Mutating a nanobody against an IS110 family transposase

The target was an IS110 family transposase from Actinomycetes, possibly a single domain of it, and the binder was a 116-residue nanobody. All structures here were modelled, so every effect on binding is a prediction rather than a measurement.

Target sequence: MTSMTVGPTEQVVSRQIIIGVDTHKYAHVAVALDHLGARIAAQHVAANREGYAQLEAWAASLAGNGRVLAYGVEGTGSYGVGLASFLRRAGHRVIEVNRGDRRSRRSNGKSDTLDAEAAARAVLGIARRSRSQPTGPLR

Starting nanobody: EVQLVESGGGLVQAGGSLRLFCAASGFTFSDYSMAWLRQAPGKRREWVALISSYGFTRYADSVKDRFTISRDNAKNTVSLQMNSLKPEDTAIYFCARYLGGRPDLWGQGTQVTVSS

A model of the two together, with the target as the first chain:
Amino acid sequence: MTSMTVGPTEQVVSRQIIIGVDTHKYAHVAVALDHLGARIAAQHVAANREGYAQLEAWAASLAGNGRVLAYGVEGTGSYGVGLASFLRRAGHRVIEVNRGDRRSRRSNGKSDTLDAEAAARAVLGIARRSRSQPTGPLR
Amino acid sequence: EVQLVESGGGLVQAGGSLRLFCAASGFTFSDYSMAWLRQAPGKRREWVALISSYGFTRYADSVKDRFTISRDNAKNTVSLQMNSLKPEDTAIYFCARYLGGRPDLWGQGTQVTVSS
Repeated sequence: MTSMTVGPTEQVVSRQIIIGVDTHKYAHVAVALDHLGARIAAQHVAANREGYAQLEAWAASLAGNGRVLAYGVEGTGSYGVGLASFLRRAGHRVIEVNRGDRRSRRSNGKSDTLDAEAAARAVLGIARRSRSQPTGPLR
Repeated sequence: EVQLVESGGGLVQAGGSLRLFCAASGFTFSDYSMAWLRQAPGKRREWVALISSYGFTRYADSVKDRFTISRDNAKNTVSLQMNSLKPEDTAIYFCARYLGGRPDLWGQGTQVTVSS
């Protein structure tokens, strides 16, 4: 008699994820979404090269055997310039996210996470449209 | 050329320890995140551990607190210290270079067999 008990099926983490980043002078906040838009995790890192590497490693671990489809980074010409440069040199797709009014985001940690999530959602939509899409009635 | 060569695999009893090594050549090793993945018979290749260019480490839940990834940029090597080994750790272990958030270069792998 075979008593092969099905233990936890070893499930390999394999996600296609999008990372959105809300950038600030001394720190960045990142949110990861899966390819369906479900929020997976959030991370805070310092706005320096060690923080950029930490963020990259964090994202890779969330993707596991999958991949990071893109980073949506706010302020790639301002507070986000260092991160964007680091990620592009490492071969990642970085999409600049142009956010509108930033006034409502005064010094609120929960607001930073929501802004990072919004950046990820903007990239998700852009990534879907970066593929050639049929023109015509399916618009 | 550009390559990764794993070594250090073998047969070990459950509860034992083993250290794997990965030698990298043909690229600027210190610029890349490096990882170990494994594939058990009949299973998908599984991500195990990652170490960033700055030394930040991440582990799969199944190996956390038992395995330690490290790198030596002077010797272009990545190591995996595996403690408290279990039969379910039996697999071919692959060293990988990461680019753009995913493996882009693999070694041929080294077999680890954990007996009861």

Residues are numbered sequentially along each chain, without an antibody numbering scheme. In the starting design, CDR2 residues Leu50, Tyr54, Phe56 and Arg58 lay along a target helix spanning Arg49 to Ser61. Framework residues Arg45 and Trp47 made backbone hydrogen bonds to the target's Asn65 in the following loop. In CDR3, Gly100 was hydrogen-bonded to the target's Ala90, and Arg102 rested against the target's like-charged Arg67.

Variant 1. Following the mutation of Gly101 to Met, the binder was predicted to bind far more weakly. This CDR3 glycine had grazed the target's Gly66, Arg67, Val68 and His92, whereas the methionine variant could not be placed reliably. A long side chain may not fit where the backbone passes so close.

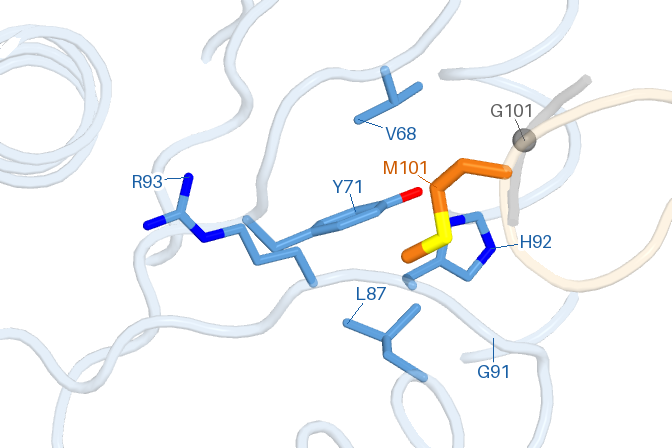
Gly101 to Met, laid onto the earlier pose near target Val68, Gly91 and His92, with the old side chain gray, the new one orange and target residues blue. Here and below, any dashes link polar atoms that lie close in one sampled model; some don't hold up in repeat predictions, and the text doesn't count them.

Variant 2. The thing to know about Ser52 to Ala is that it weakened the computed interaction. Both residues lightly touched the target's Ala53 and Ala57 from CDR2, so the contacts did not explain the cost of losing the hydroxyl. The starting design remained the running best.

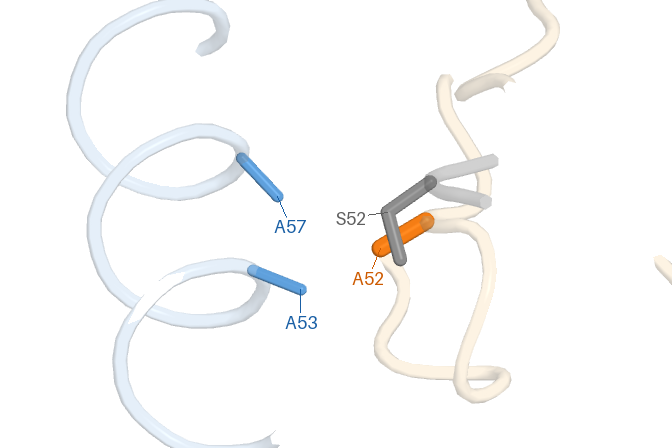
Ser52 to Ala beside target Ala53 and Ala57.

Variant 3. When the binder took on Leu99 to Phe in CDR3, the result was an improvement in predicted binding. Leucine had only brushed the target's Ala90 and Gly91, while phenylalanine settled against both. Such small residues leave the backbone exposed, which probably suited a broad, flat ring. This became the running best.

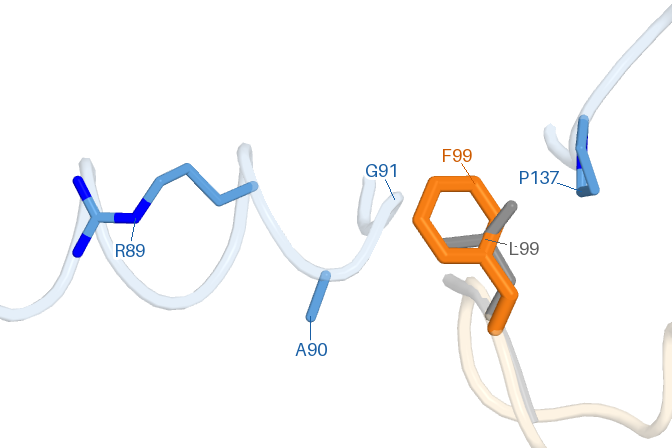
Leu99 to Phe near target Arg89, Ala90 and Gly91.

Variant 4. With Gly55 to Ser, the binder was expected to bind about as strongly as before. Neither residue at this CDR2 position kept a steady contact with the target, and the mutation was not retained.

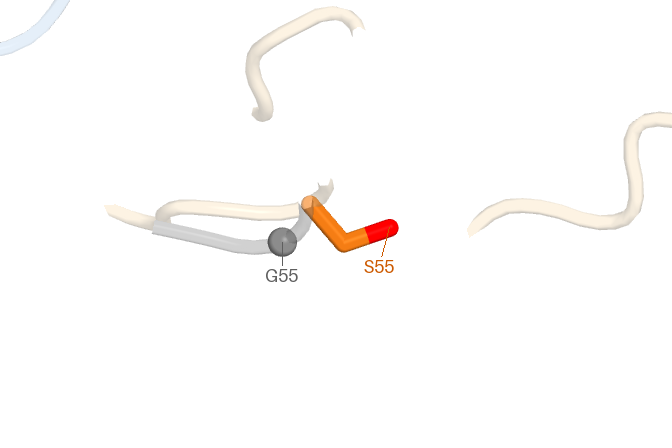
Gly55 to Ser, with no target residue close enough to draw.

Variant 5. Ser33 to Ala and Arg58 to Val together strengthened the modelled interaction. CDR1 residue 33 still only grazed the target's Glu56. The compact, nonpolar valine kept arginine's contacts with the target's Ala57 and Ser61 but no longer reached its Trp58.

The pose shifted, costing the framework its Arg45 hydrogen bond to Asn65 and its Glu46 contact with Val12. In exchange, the binder's Tyr98 met Ala60, Gly100 made a backbone hydrogen bond to Arg67, and Gly101 paired with the backbone of Val68. Closer seating of CDR3 may explain the gain, though neither mutation could be credited alone. Both entered the running best.

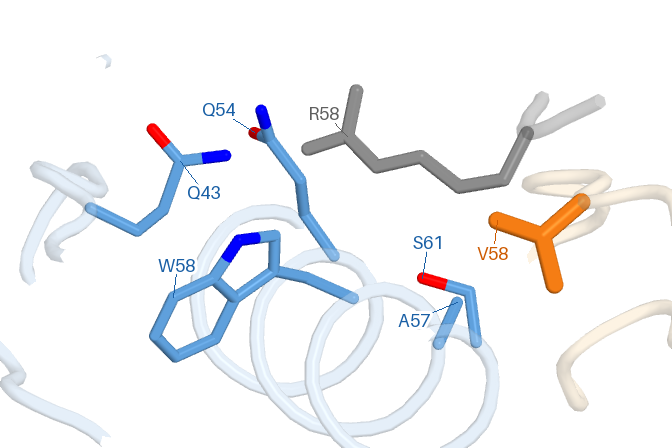
Arg58 to Val near target Ala57, Trp58 and Ser61.

Variant 6. Combining Ser52 to Ala, Tyr54 to Phe, Phe56 to Ile and Pro103 to Tyr brought an improvement in predicted binding. Ala52 touched the target's Ala53 more lightly than serine had. Phe54 kept its contact with Arg49 but gave up Glu50 and Ala53, while Ile56 covered Glu50, Ala53 and Gln54 as phenylalanine had. Tyr103 newly brushed Ala60 and Gly64.

The pose moved again, bringing the binder's Tyr98 against the target's His92 and breaking the hydrogen bonds from Trp47 to Asn65 and Gly100 to Arg67. All four mutations entered the running best, including Ala52, which had been unfavorable alone. Their individual contributions remained unknown.

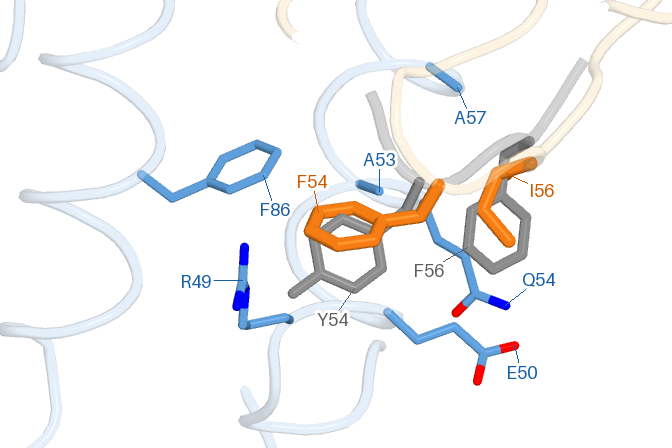
Phe56 to Ile and Tyr54 to Phe near target Arg49, Glu50, Ala53 and Gln54.

Variant 7. Following Gly101 to Pro and Tyr103 to Phe, predicted binding was far weaker. Proline leaned on the target's Arg67 and Val68 but lost glycine's backbone hydrogen bonds to Val68 and His92. Phe103 made no steady contact, and the binder's Arg102 left Arg67. Proline lacks an amide hydrogen and restricts the backbone, making it the likelier cause, though it was not tested alone.

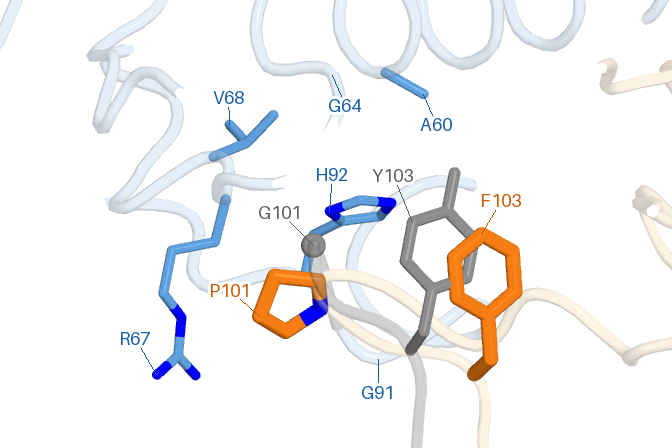
Gly101 to Pro and Tyr103 to Phe near target Ala60, Arg67, Val68 and His92.

Variant 8. Val58 to Trp weakened the computed interaction, and valine stayed. Tryptophan kept the contacts with the target's Ala57 and Ser61 and also reached its Trp58, as the original arginine had. Touching more of the target thus brought no benefit, perhaps because bulk here hindered the binder's seating on the helix.

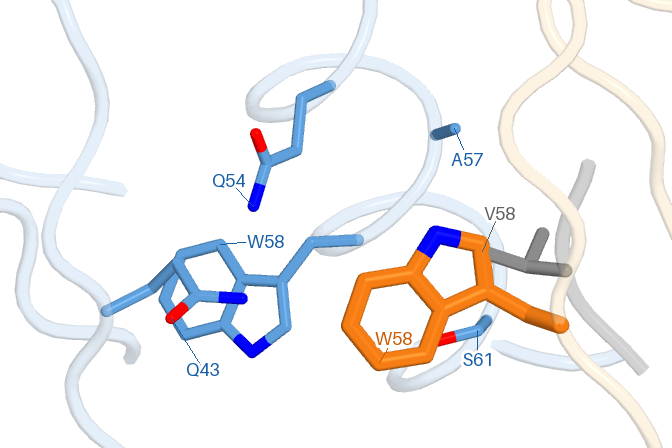
Val58 to Trp near target Ala57, Trp58 and Ser61.

Variant 9. Mutating Arg102 to Asp left predicted binding essentially unchanged. Aspartate replaced a like-charge pairing with salt bridges to the target's Arg67 and Arg139. Salt bridges exposed to water often yield little net gain, which may have been the case here. The running best kept arginine.

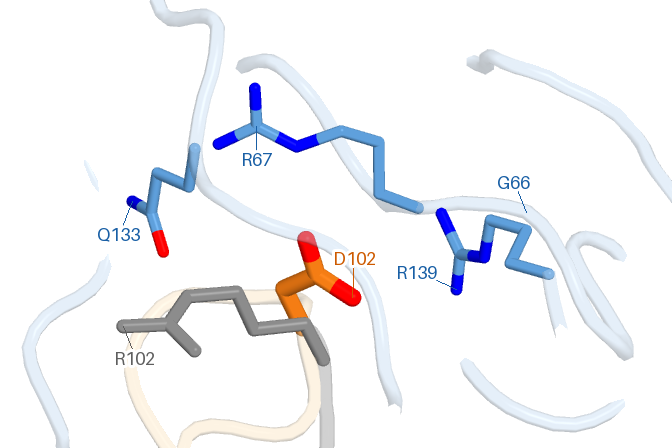
Arg102 to Asp near target Arg67 and Arg139.

Variant 10. After Ala33 to Ser and Gly55 to Ser, the binder was expected to hold the target about as well as before. Ser33 regained a faint contact with the target's Glu56, and position 55 still made none. Neither was kept, and the result suggested that Val58 had mattered more than Ala33 in variant 5.

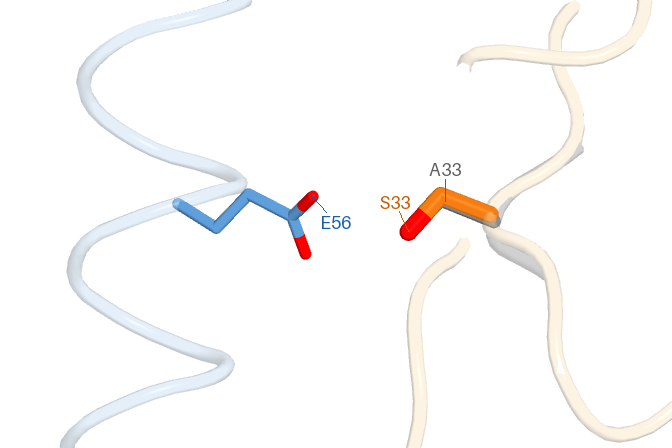
Ala33 to Ser beside target Glu56.

Variant 11. Ile56 to Phe, Tyr98 to Val, Phe99 to Thr and Arg102 to Tyr greatly weakened the modelled interaction. No reliable pose emerged, so the new contacts were unknown. Tyr98 had lain against the target's Glu56, Ala60 and His92, and Phe99 against Ala90 and Gly91. Removing both rings was a plausible cause, but the other two mutations could have contributed.

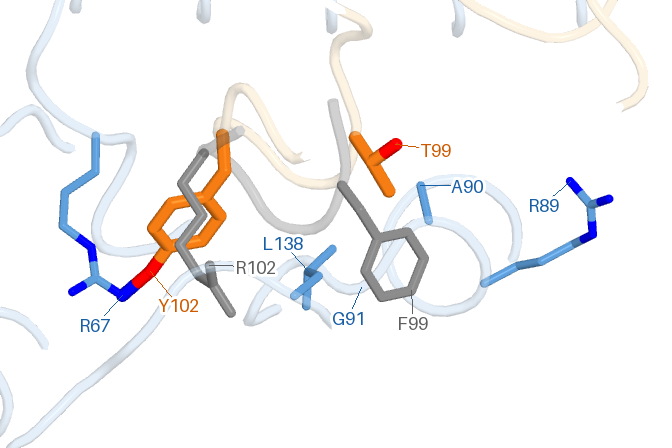
Arg102 to Tyr and Phe99 to Thr near target Arg67, Ala90 and Gly91.

Variant 12. Taking on Gly100 to Ala produced no real change in predicted binding. Alanine preserved the backbone hydrogen bond with the target's Ala90 and added a contact with Gly91. There seemed to be room for a methyl group but no reward for it, so glycine stayed.

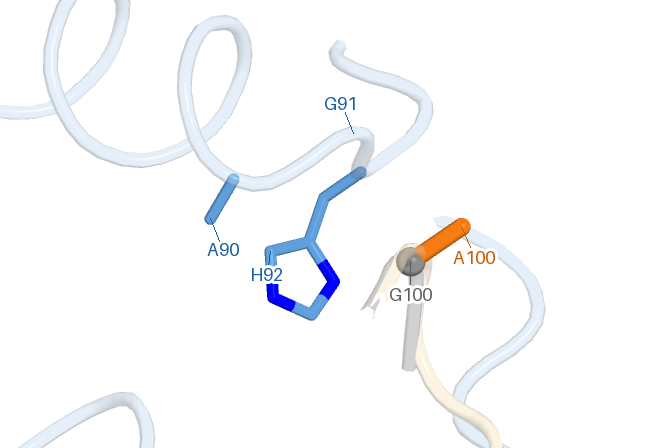
Gly100 to Ala near target Ala90, Gly91 and His92.

Variant 13. Following Leu50 to Val and Tyr98 to Leu, the binder was predicted to bind more weakly. Valine still met the target's Ala57, and the binder's Ala52 drew closer to Ala53. Leu98, however, kept only Glu56, losing Ala60 and His92. The tyrosine ring's reach from helix to loop was probably missed, although the two mutations were not separated.

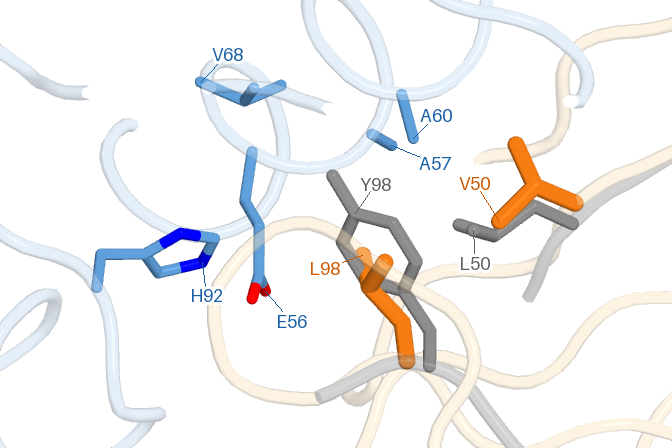
Tyr98 to Leu and Leu50 to Val near target Glu56, Ala57, Ala60 and His92.

Variant 14. Phe99 to Tyr with Gly100 to Leu sharply weakened the computed interaction. Tyr99 touched the target's Gly91 but not Ala90, and the backbone hydrogen bond from position 100 moved from Ala90 to Gly91. The binder's Tyr98 also lost Glu56. Leucine's bulk may have pushed CDR3 out of register.

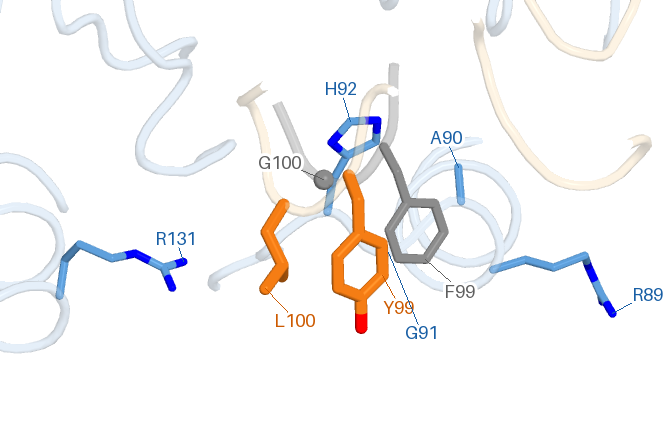
Gly100 to Leu and Phe99 to Tyr near target Ala90, Gly91 and His92.

Variant 15. When the binder took on Leu50 to Ile, Phe99 to Ile, Gly100 to Ser and Gly101 to Ala, the result was a large loss of predicted binding. The model found no convincing placement. The replaced residues had contacted the target's Ala57, Val68 and Ala90 to His92. No single cause was isolated, but the loss echoed the earlier replacements of Gly101.

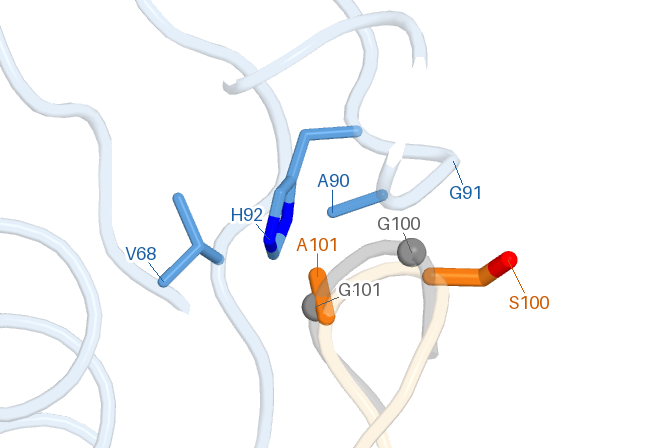
Gly101 to Ala and Gly100 to Ser near target Val68, Ala90, Gly91 and His92.

Variant 16. With Ala52 to Ser, Ser53 to Thr, Gly55 to Asp and Phe99 to Tyr, expected binding stayed about the same. Ser52 grazed the target's Ala53 as alanine had, Thr53 newly brushed Phe86, and Asp55 made no steady contact. The binder's Arg45 came against Asn65. Tyr99 kept both Ala90 and Gly91, pointing to Leu100 as the likelier problem in variant 14. None of the four was retained.

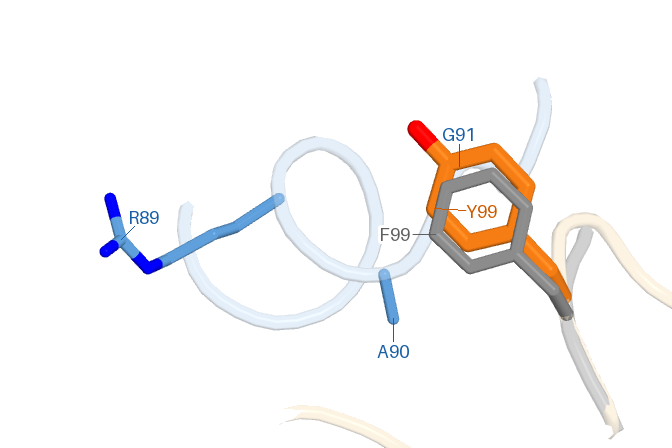
Phe99 to Tyr near target Arg89, Ala90 and Gly91.

The overall best was variant 6, carrying Ser33 to Ala, Ser52 to Ala, Tyr54 to Phe, Phe56 to Ile, Arg58 to Val, Leu99 to Phe and Pro103 to Tyr. It was predicted to bind far better than the starting design, with a confidently modelled interface.

Final nanobody: EVQLVESGGGLVQAGGSLRLFCAASGFTFSDYAMAWLRQAPGKRREWVALIASFGITVYADSVKDRFTISRDNAKNTVSLQMNSLKPEDTAIYFCARYFGGRYDLWGQGTQVTVSS

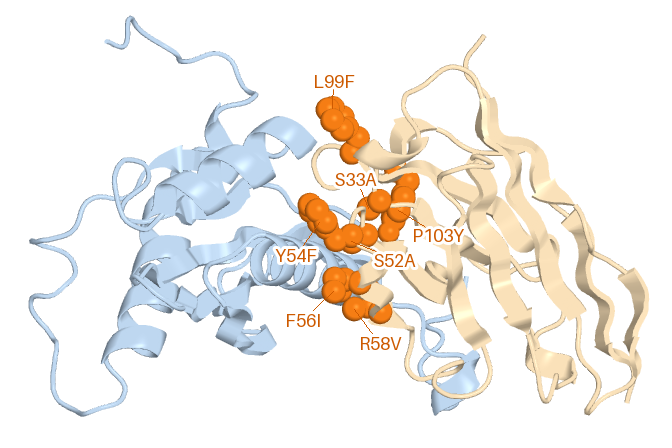
The final complex, with the target pale blue, the binder pale orange and side chains that differ from the start as orange spheres.

Against this target, the predictions favored a CDR3 with two aromatic rings followed by two very small residues. Tyr98 spanned the target's Glu56, Ala60 and His92, and phenylalanine at 99 covered Ala90 and Gly91, with tyrosine apparently tolerated there. Glycine or alanine at 100 paired with the backbone of Ala90, and glycine at 101 hydrogen-bonded to Val68 and His92.

Along the target's helix from Arg49 to Ser61, the favored design used nonpolar CDR2 side chains: Leu50, Phe54, Ile56 and a compact Val58. The framework also contributed in the final model, with Trp47 against the target's Ser61 and Gly64, Leu37 and Arg45 at Asn65, Glu46 at Val12, and Lys43 forming a salt bridge with Glu10.

The predictions argued against replacing Gly101, putting bulk at 58 or 100, and removing the rings at 98 and 99, though several of these warnings rested on combined mutations. Changes at 55 and a charge reversal at 102 offered no computed advantage.